# Interface mutations in an antibody Fv designed against a *Veillonella seminalis* tail component protein

The site posed a problem of mixed chemistry: acidic and basic side chains lay close to exposed hydrophobic ones, so a binder had to pair charges of both signs while covering nonpolar surface. The target was the Siphovirus-type tail component C-terminal domain-containing protein of *Veillonella seminalis*. All structures and binding effects were computed rather than measured.

Target sequence: MEVTKAPMVVHNLGSVDTPMTFRLIPKKEMPAVTIWHEEMKKHMKLSDALLIAPRMAMVNTKEGTVWRDEANSINTFSGQFLSAVPGKNTFFYTGGAGRIEISFTNRWFL

Starting Fv: VH: EVQLVESGGGLVQPGGSLRLSCAASGFTISDDYMHWVRQSPGKGLEWVARIYPEYGSTRYADSVKGRFTISADTSKNTAYLQMNSLRAEDTAIYYCSRINLDKNPGMDYWGQGTLVTVSS VL: DIQMTQSPILLSASVGDRVTITCRASQDISNNLAWYQQRTNGSPRLLIYSASNLQSGVPSRFSGSRSGTDFTLTISSLQPEDIADYYCQQSEDSPKTFGAGTKVEIK

Predicted complex (target, then binder):
């Protein structure tokens, strides 16, 4: 499983798209975060005024879930649940000081 | 099988200290939210503290803030509650529980509880 | 803090009765509510999470619902083994808070 921080370039060494987990960890607050995937030309947005340190958010793109700590916060989500495509994946974000950690597992196809 | 086993309760005088342990088996605590919840006849169930061990992220009830410290040792798969400056109103059964958000957002496993009595 | 007002405090009913326990949150908590059962000398047991989702292994006579900030636990046909205390708990924000509890007994 690969974990990286912004600026976020990750390499999916597998041969198929794989789902991802994003952890949003605000320094002070992240009330309106947009995460961009350059190669897919897609984005996800979390609009959550309650995402204030020391709270954190987790987006699981396999399950399509969004949690602020232990609260279901799927209603804050818009855009598309992002995947890591085979090869180079470039992510960047806007909307607050902090860090975004990305994790995924390489997957293979015949 | 998932199990949580609390220990470390006992009788202590006001102002004293105790350290509670919550030994987990059947799952790894590193990615779970570990909670302490206490129960007394006058107050029912009261959430006390939680830790997310991977990040060391902690939260406390106002009634215990500054006196209690929650911690985790992932190598021992155990959560702890250090209780200092104990008061009579801290007398309760202390439960350990967990939340695994990959399964559901509820406290789906609880220990048997350990009794803490604060009396002079 | 988010307050959970639970009612009734005591509920006496007969085997087979439909019983209803309510909790009101002091502010919007979305569906971030769980229900717990606690039998005498036992630990709490999760019944319902996310307001209406039945936990694995819990009998289907238990159900949960939400209307705004009002939440309801229903036992469709009360059984002798359902004698217990019942608690709601919100998970929208810290500190997590419980209702005061409802004692269910069979008359």
């Amino acid at each position: 499983m690969e974990v990286t921080k912004a600026p976020m370039v990750v390499h999916n060494l597998g041969s198929v798209d794989t789902p991802m987990t994003f952890r949003l960890i605000p320094k002070k607050e992240m009330p309106a975060v947009t995460i961009w995937h350059e190669e897919m030309k897609k984005h996800m947005k979390l609009s959550d005024a309650l995402l204030i340190a020391p709270r954190m958010a987790m987006v699981n793109t396999k399950e399509g879930t969004v949690w602020r700590d232990e609260a279901n916060s799927i209603n804050t989500f818009s855009g598309q649940f992002l995947s890591a495509v085979p090869g180079k994946n470039t992510f960047f974000y806007t909307g607050g000081a902090g860090r975004i950690e990305i994790s995924f597992t390489n997957r293979w196809f015949l | 099988e998932v199990q949580l086993v609390e220990s470390g309760g006992g009788l202590v005088q006001p102002g004293g200290s105790l350290r509670l342990s919550c030994a987990a088996s059947g799952f790894t605590i590193s990615d779970d939210y570990m909670h302490w919840v206490r129960q007394s006849p006058g107050k029912g169930l009261e959430w006390v503290a939680r830790i997310y061990p991977e990040y060391g992220s902690t939260r406390y009830a106002d009634s215990v803030k500054g006196r209690f410290t929650i911690s985790a040792d992932t190598s021992k798969n155990t959560a702890y509650l250090q209780m200092n400056s104990l008061r009579a109103e801290d007398t309760a059964i202390y439960y350990c529980s967990r939340i695994n958000l990959d399964k559901n957002p509820g406290m789906d496993y609880w220990g048997q509880g350990t009794l803490v009595t604060v009396s002079s | 803090d988010i307050q959970m007002t639970q009612s009734p405090i005591l509920l006496s009913a007969s085997v087979g009765d439909r019983v209803t326990i309510t909790c009101r949150a002091s502010q919007d908590i979305s569906n971030n509510l769980a229900w717990y059962q606690q039998r005498t000398n036992g630990s709490p047991r999760l019944l319902i999470y996310s307001a209406s989702n039945l936990q694995s292994g819990v009998p289907s006579r238990f159900s949960g619902s939400r209307s705004g900030t009002d939440f309801t636990l229903t036992i469709s046909s009360l059984q002798p083994e359902d004698i217990a205390d019942y608690y709601c708990q919100q998970s929208e924000d810290s500190p997590k808070t419980f209702g005061a509890g409802t004692k269910v007994e069979i008359k």

Binder residues carry H: (heavy chain) or L: (light chain), and target residues have no prefix. Numbering is sequential along each chain. Each variant was built on and compared with the template, the best design up to that point.

Initially, the target's acidic loop residues D69 and E70 were met by H:Y33, H:H35, H:R50, H:R59 and L:K96. Its R23, R55 and R68 paired with H:E54, L:D93 and L:E92, respectively, while CDR-H2 covered M56 and CDR-H3 covered W67.

## H:L101D/L:D93K

With H:L101D/L:D93K, predicted binding was far weaker. H:L101 had rested against W67 and E70, and L:D93 had formed a salt bridge with R55. No reliable pose emerged, but both mutations plausibly placed like charges together.

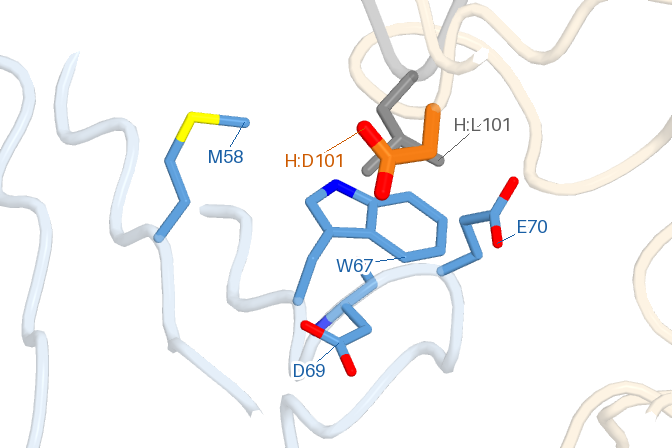
H:L101D overlaid on the template pose near M58, W67, D69 and E70, with the old side chain gray, the new one orange and target residues blue. The close-ups each come from a single predicted structure, whose polar contacts are dashed; some don't hold up in repeat predictions, and the text doesn't count them.

## H:I99R/L:S91H

H:I99R/L:S91H appeared to leave predicted affinity much lower, with no dependable pose. H:I99 had packed against E70, while L:S91 only grazed E70 and A71. Although arginine complements glutamate in charge, either larger side chain may have crowded this loop.

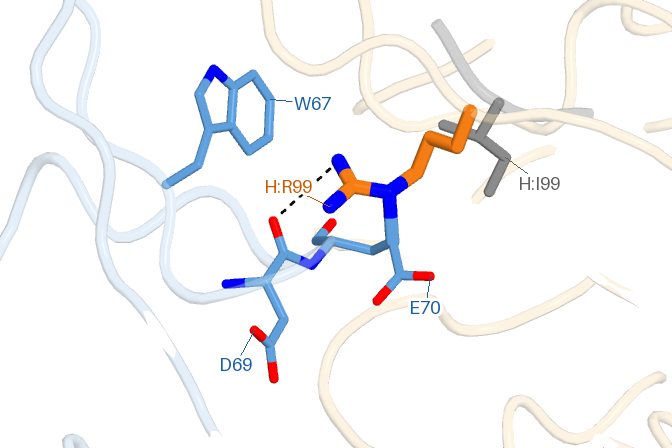
H:I99R beside W67, D69 and E70.

## L:N32I/L:E92Y

The binder with L:N32I/L:E92Y was predicted to fall far short of the template and could not be placed confidently. L:N32 had contacted A71 and hydrogen-bonded to the N72 backbone, which an isoleucine side chain cannot do. Tyrosine likewise could not reproduce the salt bridge from L:E92 to R68.

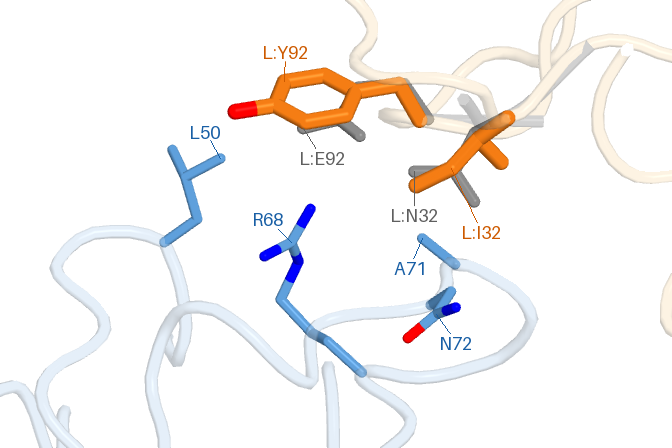
L:N32I and L:E92Y near L50, R68, A71 and N72.

## H:I99V/L:E92Y

The computed verdict on H:I99V/L:E92Y was improved binding, and this variant became the template. The smaller H:V99 still packed against E70. L:Y92 exchanged the salt bridge for contact with L50 and a backbone hydrogen bond to R68. Its acceptance here implicated L:N32I in the preceding loss.

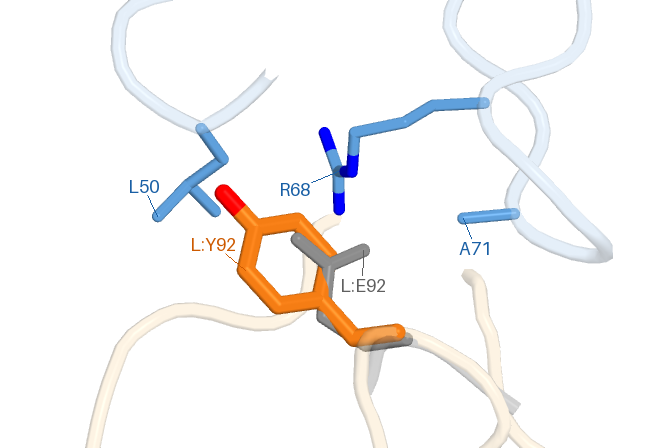
L:E92Y beside L50, R68 and A71.

## H:L101P/L:N31R

Versus the template, H:L101P/L:N31R was predicted to be much the weaker binder, and its pose was uncertain. Proline may have distorted CDR-H3 or withdrawn the leucine's cover from W67 and E70. L:N31 had only brushed N72, although an effect of the arginine could not be excluded.

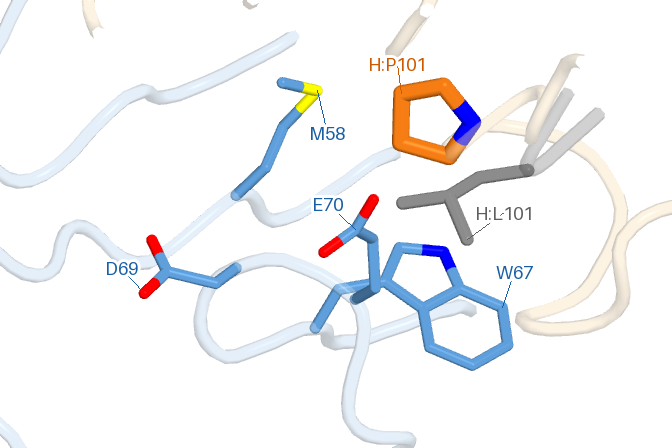
H:L101P near M58, W67, D69 and E70.

## H:H35N/L:Y92A

With H:H35N/L:Y92A, the modelled binder held the target far less tightly and had no credible pose. The shorter asparagine may have failed to reach E70, the hydrogen-bond partner of H:H35, while alanine removed the ring that had lain against L50.

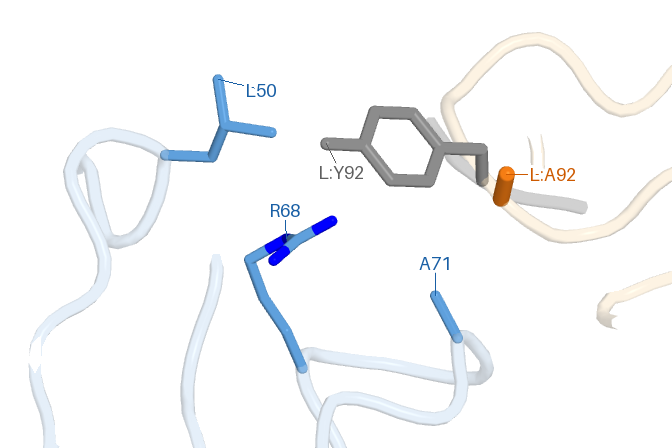
L:Y92A near L50, R68 and A71.

## H:Y55F/L:S94Y

H:Y55F/L:S94Y appeared to raise predicted affinity, and both mutations were carried forward. H:F55 gave up the tyrosine's hydrogen bonds to R23 and E101 but stayed against R23 and M56. Whereas L:S94 had made no lasting contact, L:Y94 packed against D69 and E70 and hydrogen-bonded to E70, plausibly securing the acidic loop. Elsewhere, H:Y52 reached M58 and H:D102 hydrogen-bonded to N60, while L:Y92 lost its bond to R68.

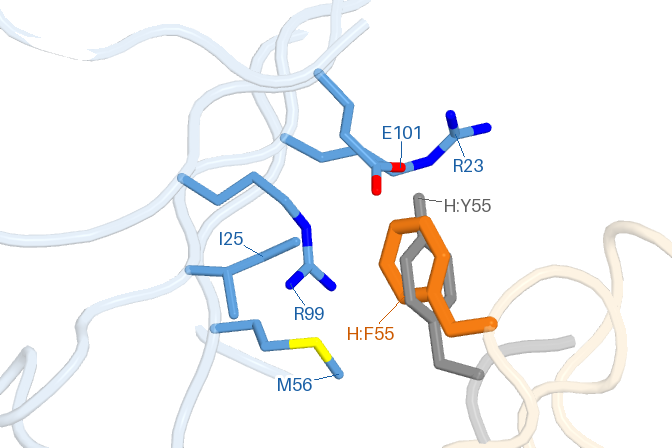
H:Y55F among R23, I25, M56, R99 and E101.

## H:E54K/L:K96D

The binder with H:E54K/L:K96D greatly underperformed the template in the prediction, yielding no trustworthy pose. Each mutation reversed one partner of a salt bridge: H:E54 had paired with R23, and L:K96 with E70. An aspartate facing the closely surrounded E70 was likely to be costly.

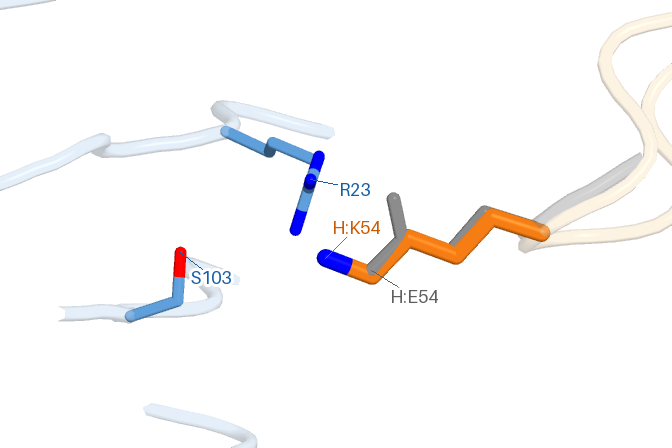
H:E54K overlaid on the template pose near R23 and S103.

## H:D31E/L:Y94R

The computed verdict on H:D31E/L:Y94R was sharply reduced binding. Neither acid at H:31 made steady contact with the target. L:R94 only skimmed P54, R55 and D69, losing the tyrosine's packing and hydrogen bond to E70. This was the likelier cause, perhaps compounded by repulsion from R55.

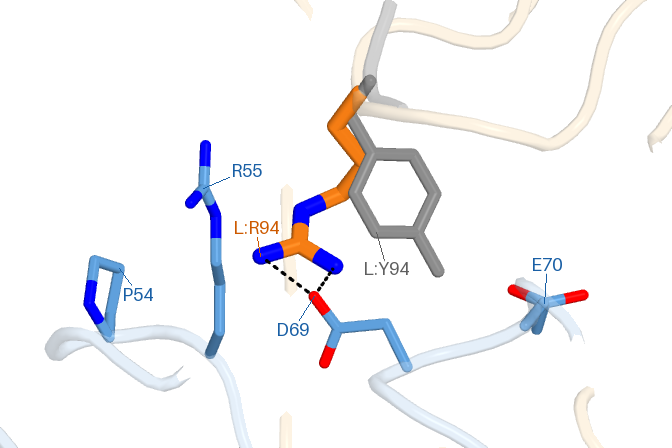
L:Y94R near P54, R55, D69 and E70.

## H:Y52F/H:S57F

Versus the template, H:Y52F/H:S57F was predicted to bind about equally well, and it was not retained. H:F52 lay against R23 and M56 instead of M58. H:F57 packed against I25 and M56, where serine had scarcely touched M56. The contacts did not explain why this extra hydrophobic coverage brought no gain.

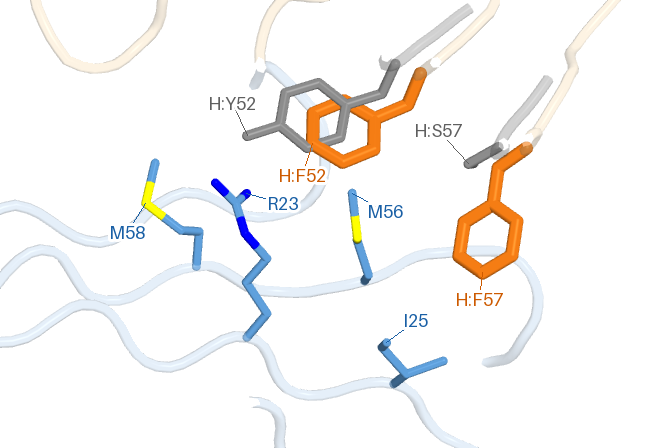
H:Y52F and H:S57F near R23, I25, M56 and M58.

## H:Y52L/H:E54K

With H:Y52L/H:E54K, the binder was predicted to bind more tightly, and it became the template. H:L52 packed against M56 rather than M58, which H:L101 now covered, and H:F55 regained contact with E101. Leucine may have fitted this methionine-rich surface better. H:K54 lost the R23 salt bridge and found no stable partner, suggesting that this bridge was dispensable and that L:K96D had driven the earlier loss.

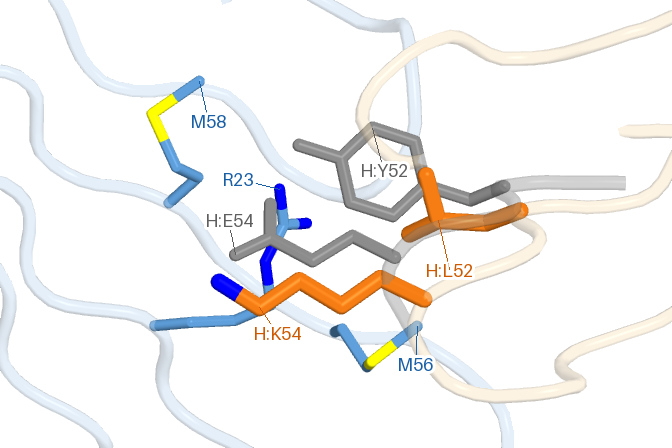
H:Y52L and H:E54K near R23, M56 and M58.

## H:Y33K/H:V99R

H:Y33K/H:V99R appeared to leave predicted affinity far lower, without a reliable pose. H:Y33 had packed against E70, which H:V99 by now touched only lightly. Two long cations probably fitted poorly beside an acidic loop already supplied with basic partners.

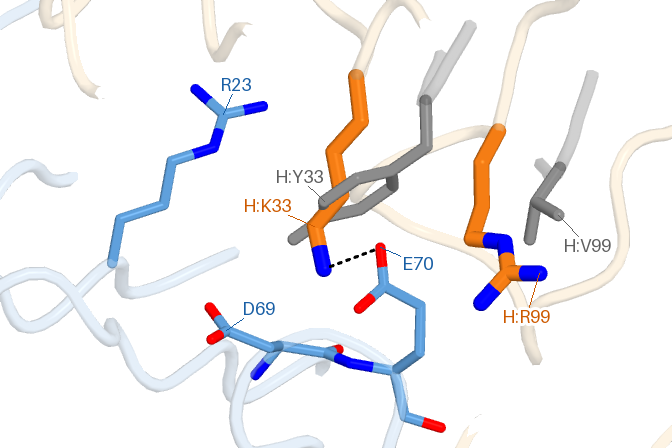
H:Y33K and H:V99R near R23, D69 and E70.

## H:D102K/L:Y92Q

The binder with H:D102K/L:Y92Q roughly matched the template in predicted binding and was not adopted. H:K102 lost the hydrogen bond to N60 and merely grazed N60 and E63. L:Q92 touched R68 and A71 only lightly, much as the tyrosine had in this template. Both positions therefore seemed peripheral, which cast suspicion on H:H35N in the H:H35N/L:Y92A variant.

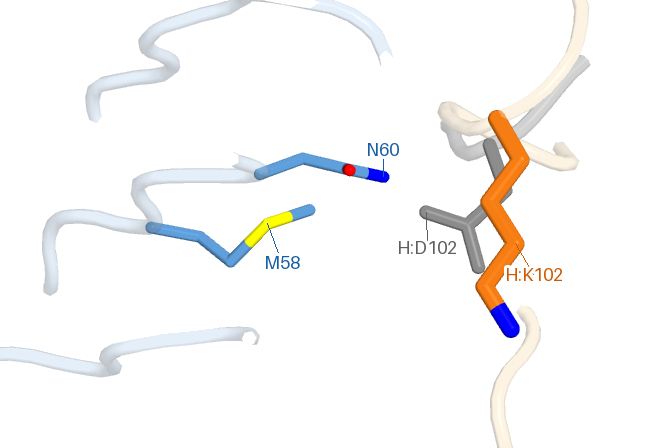
H:D102K beside M58 and N60.

## H:Y33Q/L:K96V

The computed verdict on H:Y33Q/L:K96V was greatly reduced binding, and the pose was unresolved. Both original residues had packed against E70, and L:K96 had also balanced its charge. The pair probably left this carboxylate poorly supported, although their contributions could not be separated.

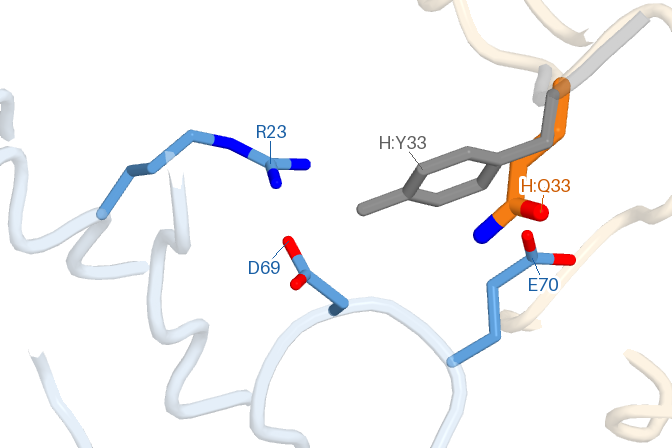
H:Y33Q overlaid on the template pose near R23, D69 and E70.

## H:L52Y/L:Y94S

Versus the template, the double reversion H:L52Y/L:Y94S was predicted to be the weaker binder, and it was discarded. H:Y52 kept contact with M56 and hydrogen-bonded to R23, but L:S94 lost the hold on D69 and E70. H:Y33 gained contacts with M56 and D69, while the H:R59–D69 salt bridge and H:D102–N60 hydrogen bond disappeared. The result was consistent with a benefit from H:L52, L:Y94 or both.

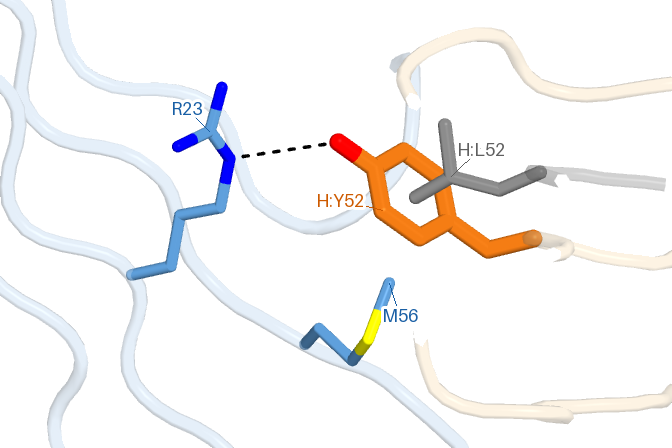
H:L52Y beside R23 and M56.

## Final design and requirements of the site

The best design carried H:Y52L/H:E54K/H:Y55F/H:I99V/L:E92Y/L:S94Y. It was predicted to bind far better than the starting Fv, with a confidently modelled interface.

Final Fv: VH: EVQLVESGGGLVQPGGSLRLSCAASGFTISDDYMHWVRQSPGKGLEWVARILPKFGSTRYADSVKGRFTISADTSKNTAYLQMNSLRAEDTAIYYCSRVNLDKNPGMDYWGQGTLVTVSS VL: DIQMTQSPILLSASVGDRVTITCRASQDISNNLAWYQQRTNGSPRLLIYSASNLQSGVPSRFSGSRSGTDFTLTISSLQPEDIADYYCQQSYDYPKTFGAGTKVEIK

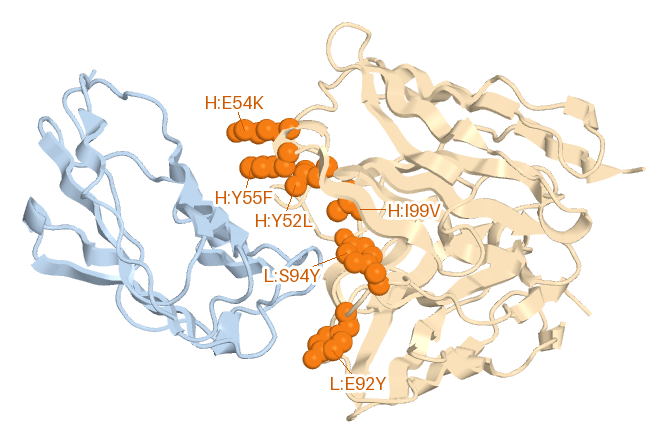
The final complex, with the target pale blue, the binder pale orange and side chains differing from the start as orange spheres.

Because mutations were tested in pairs, individual preferences remained inferences. Above all, the predictions favored close engagement of D69 and E70: basic side chains at H:50, H:59 and L:96, a hydrogen-bonding histidine at H:35, tyrosines at H:33 and L:94, and a compact aliphatic residue at H:99. They also favored hydrophobic cover, with H:L52 and H:F55 on M56 and its neighbors, H:L101 on M58 and W67, and H:P105 on W67. At the margins, L:N32 retained its hydrogen bond to the N72 backbone and L:D93 its salt bridge to R55.

The salt bridges to R23 and R68 appeared expendable, and H:54, H:102 and L:92 tolerated varied side chains. The predictions disfavored variants that removed the partners of E70, crowded the acidic loop with further long cations, or replaced H:L101 with an acid or proline.